User: The target is a pentapeptide repeat-containing protein from an unclassified Aquabacterium: MAAGSSRMRKLNKPEFEALVAGQKTGPQDSPENDLRDIEISDTPVQNLDGVTIAMSRLSRLSFGLGSSLQGSTWIGNEILDCTFSDTAMNKSEMLDCVIEACRLNRTSLFRADWSGSVFKRCTLEGLDLSTTCLINTLFEDCTFTQVQLMPGEILNGRQTVSFDPIGKRQNTAA

The starting design is a 63-residue minibinder: SEAEKESWELVKAYTNFAKAGKKIVDEMYDDPDVSEEEVLEFRKEVHDILDKIIKKIKELKKQ

Predicted structure:
Amino acid sequence: MAAGSSRMRKLNKPEFEALVAGQKTGPQDSPENDLRDIEISDTPVQNLDGVTIAMSRLSRLSFGLGSSLQGSTWIGNEILDCTFSDTAMNKSEMLDCVIEACRLNRTSLFRADWSGSVFKRCTLEGLDLSTTCLINTLFEDCTFTQVQLMPGEILNGRQTVSFDPIGKRQNTAA
Amino acid sequence: SEAEKESWELVKAYTNFAKAGKKIVDEMYDDPDVSEEEVLEFRKEVHDILDKIIKKIKELKKQ
């Protein structure tokens, strides 16, 4: 494959599941447990608790009722057209990721960390972000429905929202 | 290539640093003498460093 995009290992569902299972029982940076530079698509996902996925492209994954990725660490990933419905995401981290055209409905996000990430054209519904770290986070052209930032601060509607290096919402009118 | 090897090592370093930071943050939340503001200040310091690492990783991947 060509340089850049061709450096990713394209995985099918059983290969992805094997690496995930390996991470839960062994070192995450060994070859048999290595979820770096992968490409996985069109797969329902049930449990990624504690896994680390880095510099990867994840497309059209579906996390449905009963799914969980609590305590997981997502670094520099491109996450496209994925759905997270009633997913447990407490203490998870999505750092320096690009999340595009995704839907997040009623995911739990207690003490999660989205720092450095860009959400593009996502639908975010019924979320409580009051304990989520948003340092340098950008929501670009996202649709919000009842998304709580802090007590008394609720996001609704289609808008762009950004947070500065100390996690405060930036002024857009100056 | 040398750029690919360096990028791989930096992703590993980023990952280890982020996880160490997360462990400390979890411990800070459990410490009654640590305020929420102190946790945020620590998170900012961790992310300042992670930001430098991710920029270098992205630079190397363009080569």
């Amino acid at each position: 494959m060509a340089a850049g995009s061709s450096r990713m290992r394209k995985l099918n569902k059983p290969e992805f599941e094997a690496l995930v299972a390996g991470q839960k029982t062994g070192p995450q940076d060994s070859p048999e447990n290595d979820l770096r530079d992968i490409e996985i698509s069109d797969t329902p996902v049930q449990n990624l608790d504690g896994v680390t996925i880095a510099m990867s492209r994840l497309s059209r994954l579906s996390f449905g009722l009963g799914s969980s990725l609590q305590g997981s660490t997502w670094i520099g990933n491109e996450i496209l057209d994925c759905t997270f419905s009633d997913t447990a995401m407490n203490k998870s981290e999505m750092l320096d990721c690009v999340i595009e055209a995704c839907r997040l409905n009623r995911t739990s996000l207690f003490r999660a960390d989205w720092s450095g990430s860009v959400f593009k054209r996502c639908t975010l519904e019924g979320l409580d972000l009051s304990t989520t770290c948003l340092i340098n986070t950008l929501f670009e052209d996202c649709t919000f429905t009842q998304v709580q930032l802090m007590p008394g601060e609720i996001l609704n509607g289609r808008q762009t929202v950004s947070f500065d290096p100390i996690g405060k919402r930036q002024n857009t009118a100056a | 290539s040398e750029a690919e090897k360096e990028s791989w090592e930096l992703v590993k370093a980023y990952t280890n640093f982020a996880k160490a930071g997360k462990k400390i943050v979890d411990e800070m939340y459990d410490d009654p003498d640590v305020s929420e503001e102190e946790v945020l200040e620590f998170r900012k310091e961790v992310h300042d460093i992670l930001d430098k690492i991710i920029k270098k990783i992205k630079e190397l991947k363009k080569q």

Where do they meet?

Model: The binder lays two helices across the target's strands and loops. Binder helix 1 sets V11, Y14 and T15 on a hydrophobic strip formed by target M55, I75 and L95. Helix 2 brings R43, H47 and K61 to polar target residues, including D37, D113 and S115. All structures and binding outcomes here are computed predictions, not experimental measurements.

User: What does the replacement D51K do in binder helix 2?

Model: Predicted affinity increases. Binder D51 sits near target D96, which is also negative. Lysine makes no steady contact, so the gain probably comes from relieving that repulsion. This variant becomes the parent sequence, the best so far and the basis for comparison.

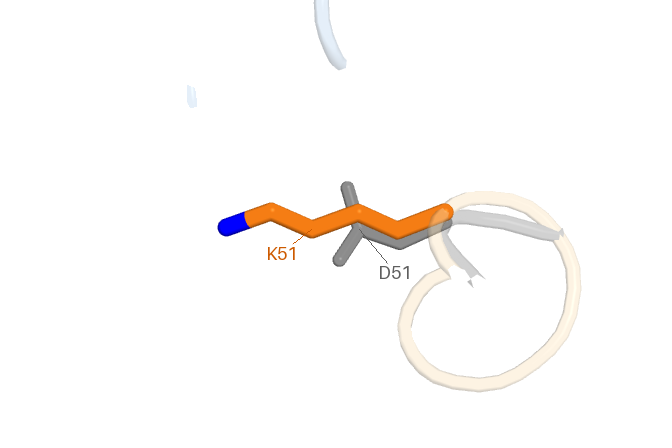
D51K, with no target residue near enough to draw; close-ups show the old side chain in gray, the new in orange and target residues in blue. Here and below, any dashes link polar atoms that lie close in one sampled model; the text follows the consensus of the predictions, so the two can differ.

User: How does R43T fare on the same helix?

Model: Predicted affinity is about the same, so the parent sequence stays. Binder R43 forms a salt bridge with target D113 and touches C133, whereas threonine rests against target I135. New contacts from binder K22 and D30 to target R111 may offset the loss.

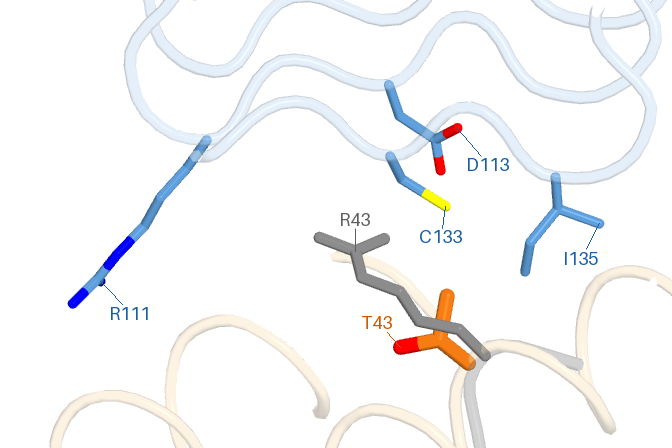
R43T with target R111, D113, C133 and I135.

User: What about Y14W in helix 1?

Model: It underperforms in silico and is dropped. Tyrosine lies against target I75 and L95 and hydrogen-bonds to D96. Tryptophan keeps I75 but shifts toward target A54, M55 and G76, suggesting that the bulkier ring cannot make up for leaving L95 and D96.

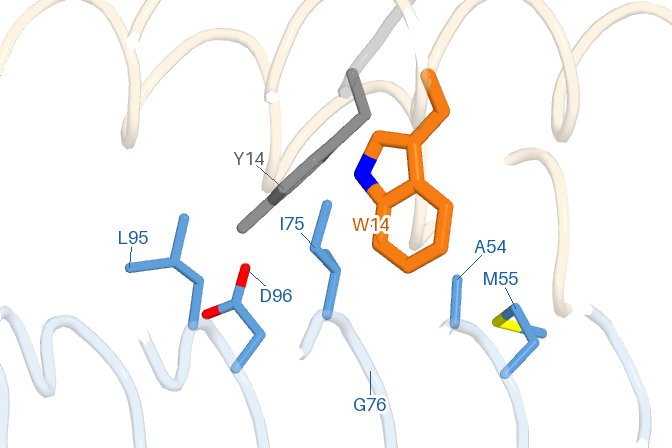
Y14W among target A54, M55, I75, G76, L95 and D96.

User: And T15V/R43M, with one replacement in each helix?

Model: Predicted binding is essentially unchanged, and neither is kept. Valine adds target T52 to threonine's contact with I75, while methionine retains target C133 but loses the salt bridge to D113. Their effects could be small or could cancel.

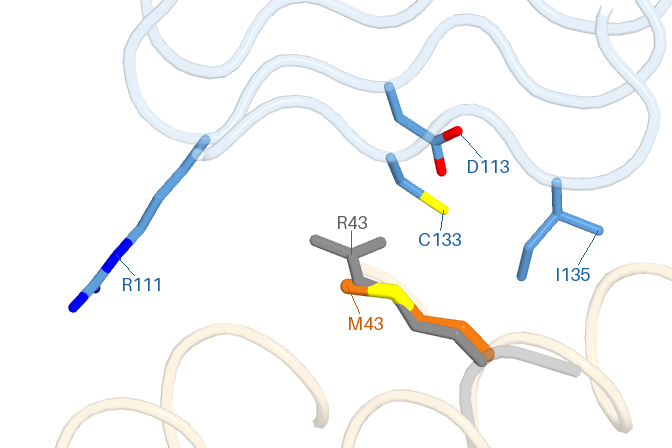
R43M beside target R111, D113, C133 and I135.

User: What happens with T15I alone?

Model: T15I is predicted to boost binding and joins the parent sequence. Where threonine meets only target I75, isoleucine also reaches R36, T52 and A54. The larger hydrophobic side chain probably covers this patch more fully. Binder E4 also gains a salt bridge to target R7.

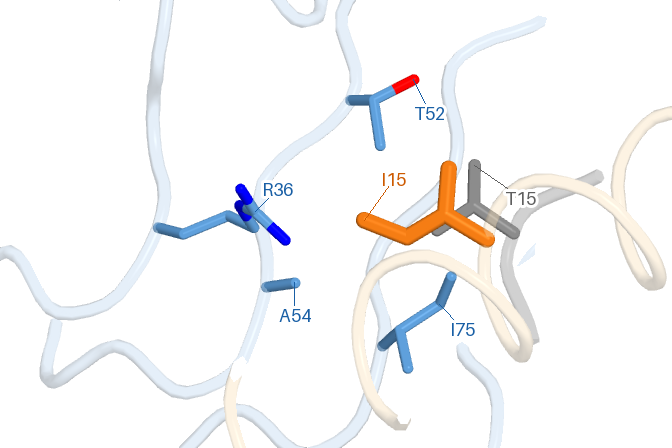
T15I with target R36, T52, A54 and I75.

User: Does Y29H, late in helix 1, change anything?

Model: Predicted affinity holds level, and Y29 stays. Both rings lean against target R111, so this contact seems not to require tyrosine specifically.

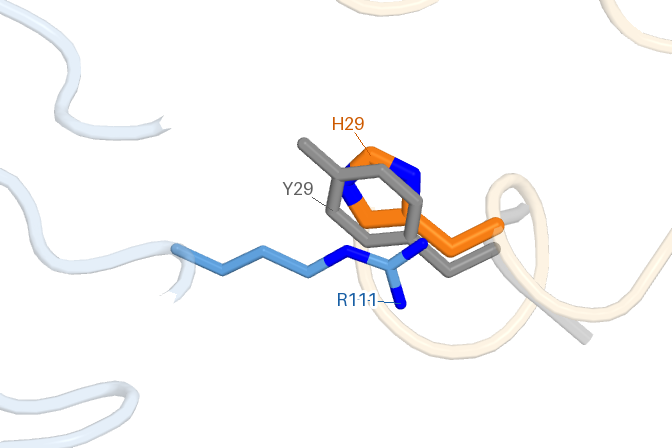
Y29H next to target R111.

User: How does W8D/K61R compare?

Model: It outperforms the parent sequence in silico, and both replacements are carried forward. In helix 1, binder W8 touches target D34 and R36; aspartate instead forms a salt bridge with target R7, though it lies near the negative D37. In helix 2, binder R61 keeps lysine's salt bridge to D37 and trades target M55 for contact with R7, despite their like charges. The new acid and base may together complement target R7 and D37, but neither can be credited alone.

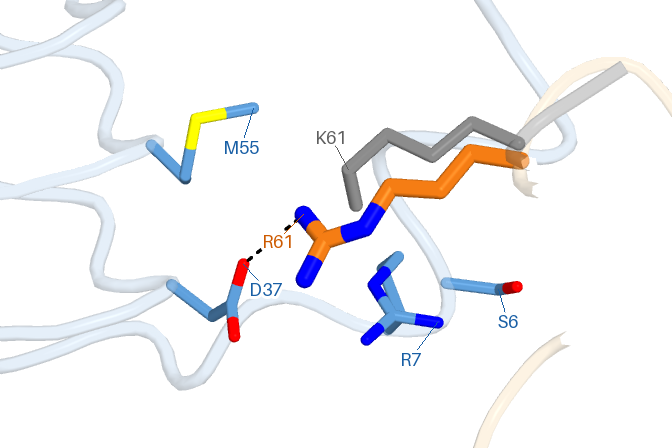
K61R with target S6, R7, D37 and M55.

User: What does A18S do in the middle of helix 1?

Model: It makes little difference to predicted binding and is not adopted. Alanine only grazes target I75, E93 and L95. Serine, also small, does the same and brushes T73.

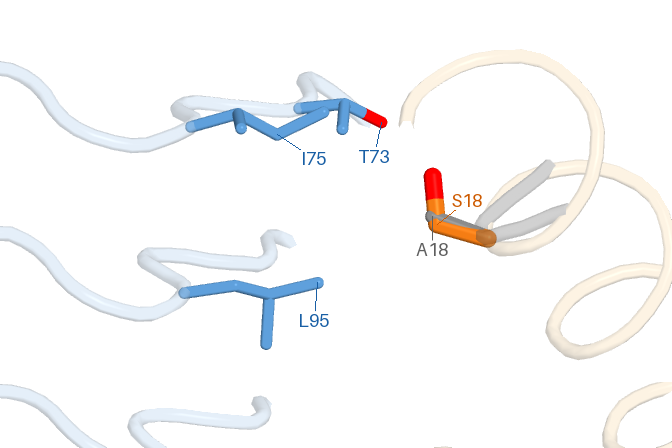
A18S near target T73, I75 and L95.

User: And K22S, a turn farther along?

Model: The variant ties in silico, so K22 remains. Lysine touches target G71 and E93 and hydrogen-bonds to the backbone of K91. Serine offers a hydrogen bond to E93 instead, which may be a fair exchange.

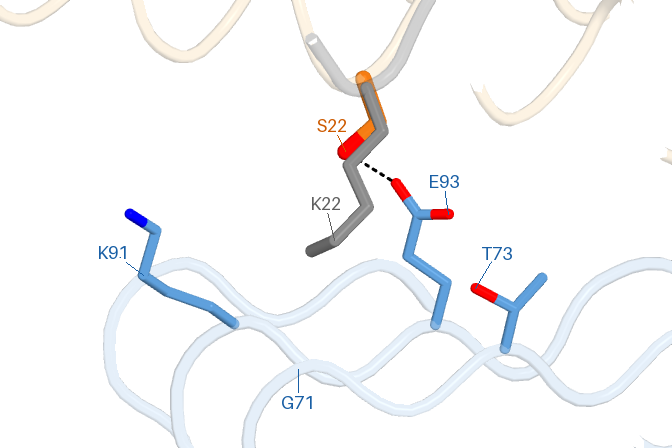
K22S with target G71, T73, K91 and E93.

User: What comes of reversing a charge with R43E?

Model: Predicted affinity hardly moves, and R43 is retained. Arginine's salt bridges to target E93 and D113 disappear, and glutamate sits near the like-charged D113 while still touching C133. Compensation may come from binder D30 pairing with target R111 and binder H47 hydrogen-bonding to D113.

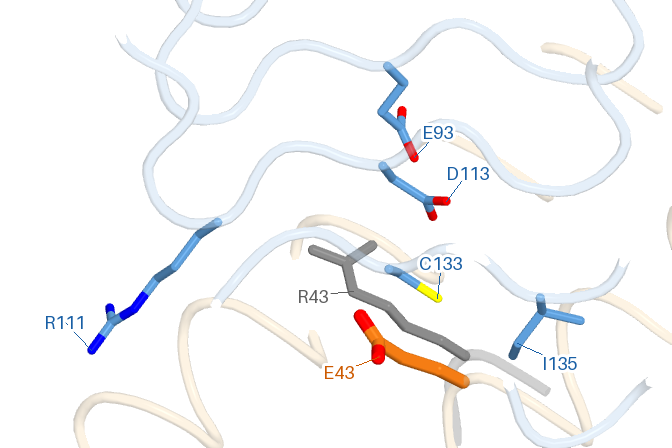
R43E among target E93, R111, D113, C133 and I135.

User: How about L50Y in helix 2?

Model: Predicted binding is comparable, and the parent sequence stands. Leucine only skims target L95 and D96. Tyrosine settles more fully against L95, without evident benefit.

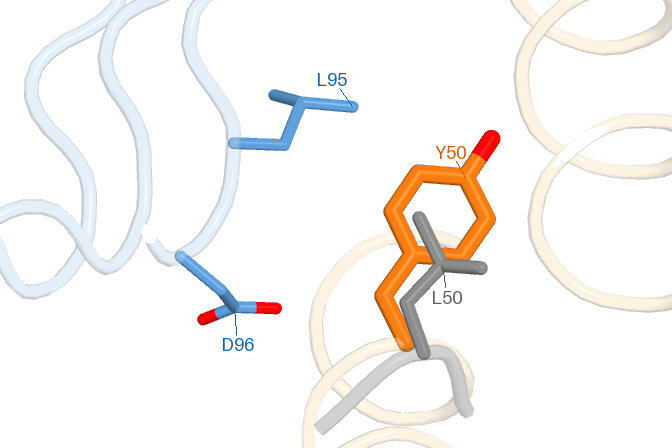
L50Y beside target L95 and D96.

User: What is the outcome for Y14R?

Model: Predicted affinity decreases sharply, so Y14 stays. Arginine keeps target I75 and forms a salt bridge with D96, but loses L95, while binder H47 loses its contacts with D96. Tryptophan also gives up L95, which suggests that tyrosine suits this spot by covering that leucine while hydrogen-bonding to D96.

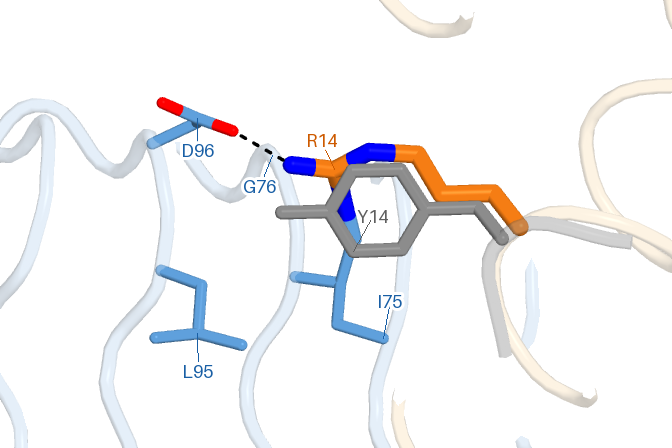
Y14R with target I75, G76, L95 and D96.

User: And Y29E?

Model: It performs much like the parent sequence in silico and is set aside. Glutamate preserves tyrosine's contact with target R111 and adds a salt bridge. Such a pair may gain little if water competes for both charges.

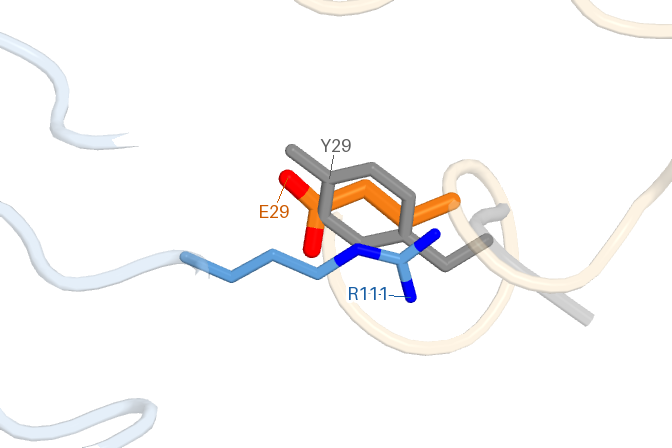
Y29E alongside target R111.

User: What does D8E/K51R do?

Model: Predicted affinity is similar, and neither replacement is kept. The longer glutamate loses aspartate's salt bridge to target R7 and only brushes R36. Binder K51 grazes target D96 and N136, whereas arginine hydrogen-bonds to N136. Binder H47 loses its own bond to N136, so this may be a simple swap.

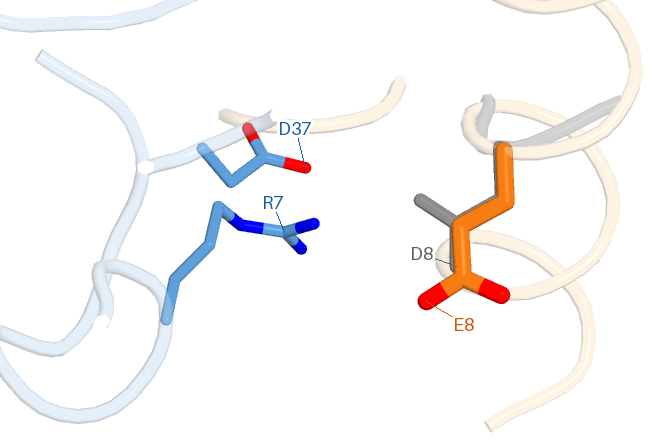
D8E near target R7 and D37.

User: What about K51R/I57V, both in helix 2?

Model: Predicted binding is again level, leaving the parent sequence intact. Arginine once more takes over the hydrogen bond to target N136 from binder H47. At binder position 57, both isoleucine and the smaller valine make only glancing contact with target M55.

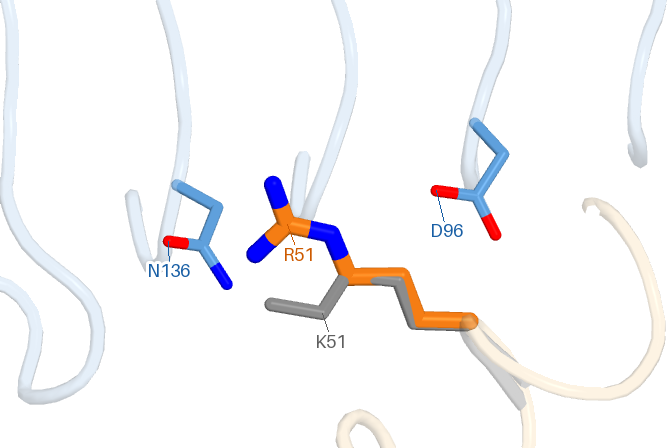
K51R with target D96 and N136.

User: How does K12D/H47Y fare?

Model: There is no appreciable change in predicted affinity, and the pair is not adopted. In helix 1, aspartate turns lysine's contact with target R36 into a salt bridge. In helix 2, tyrosine keeps histidine's hydrogen bond to target D96, loses the one to N136 and spreads onto G116 and I135. Losses elsewhere, including binder I15's contact with R36, may balance the additions.

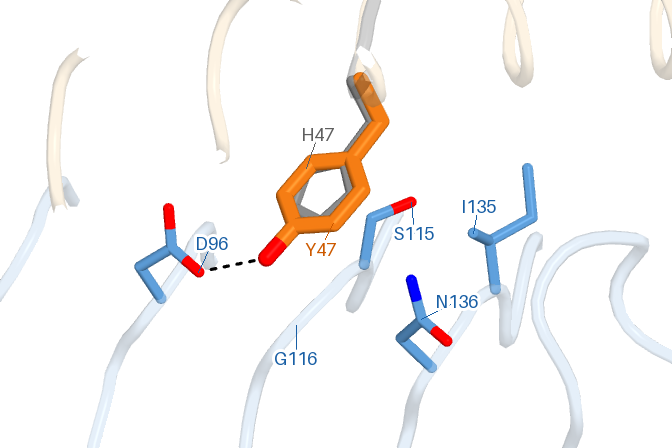
H47Y among target D96, S115, G116, I135 and N136.

User: What happens with A18Y/L50I?

Model: The pair is predicted to diminish binding and is dropped. Unlike alanine, tyrosine presses against target E93 and L95 and hydrogen-bonds to D113. Isoleucine skims target D96 but loses leucine's faint contact with L95. Binder I15 also loses target R36 and A54, though this variant cannot show which replacement is responsible.

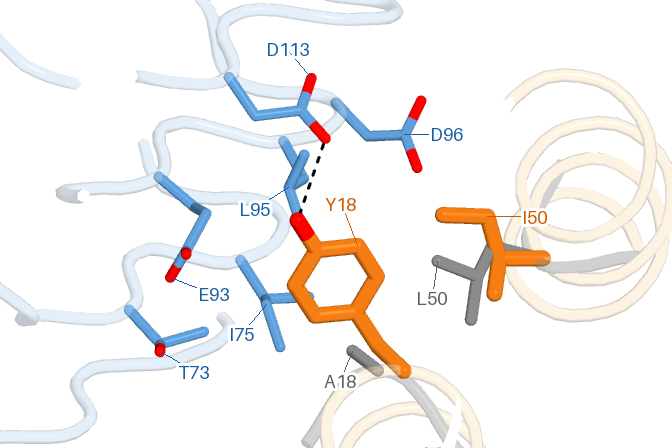
A18Y/L50I with target T73, I75, E93, L95, D96 and D113.

User: And D8H?

Model: Predicted affinity stays about even, and D8 remains. Histidine rests on target R36, giving up both the salt bridge to R7 and the like-charge approach to D37. That salt bridge therefore appears dispensable.

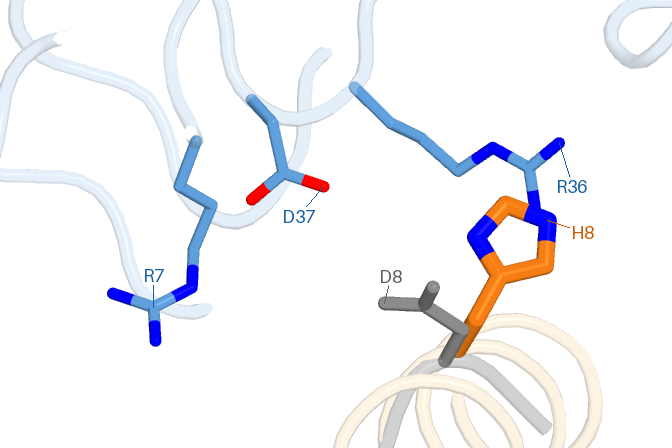
D8H near target R7, R36 and D37.

User: What does L50I do by itself?

Model: Predicted affinity is far lower, so L50 is retained. Both side chains only graze target L95 and D96, so their own contacts do not explain it. Elsewhere, binder Y14 loses target L95, and binder H47 loses its close fit against D96 and its hydrogen bond to N136. Isoleucine branches next to the backbone, unlike leucine or the tolerated tyrosine, and may unsettle these neighbours.

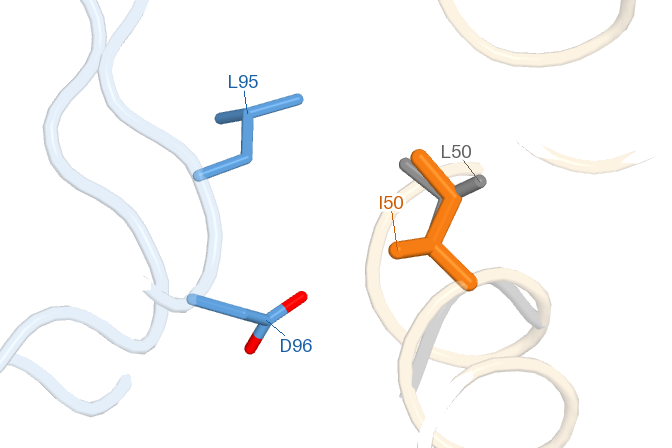
L50I beside target L95 and D96.

User: Which design is best overall?

Model: The variant carrying W8D/T15I/D51K/K61R, whose predicted affinity is far higher than the starting design's and whose interface is modelled with confidence: SEAEKESDELVKAYINFAKAGKKIVDEMYDDPDVSEEEVLEFRKEVHDILKKIIKKIKELRKQ

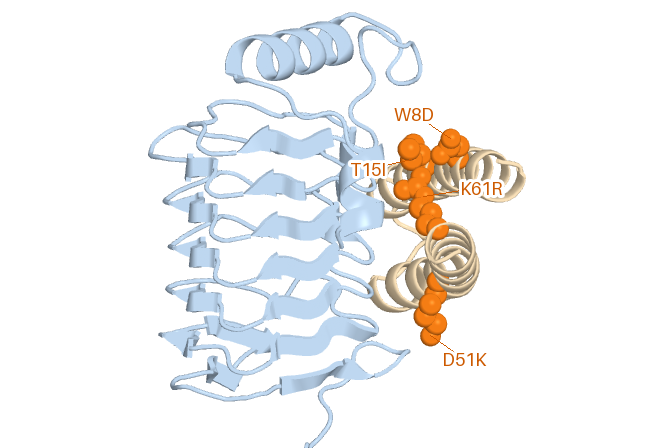
The final complex, with the target pale blue, the binder pale orange and the W8D/T15I/D51K/K61R side chains as orange spheres.

User: What does this target want from a binder?

Model: The predictions favor a hydrophobic centre with polar contacts around it. Binder Y14 covers target I75 and L95 while hydrogen-bonding to D96, and binder I15 fills the patch by target T52 and A54. Leucine or tyrosine suits binder position 50. Near target D96, a positive residue at binder position 51 is favored over aspartate. Binder D8 and R61 are favored as a pair by target R7 and D37, although position 8 also accepts histidine.

Binder positions 22, 29 and 43 touch the target but tolerate the replacements tried, and position 47 hydrogen-bonds to target D96 as either histidine or tyrosine. An added salt bridge does not reliably raise predicted affinity. The predictions argue against tryptophan and especially arginine at binder position 14, aspartate at 51, and isoleucine at 50, even though that last side chain scarcely meets the target.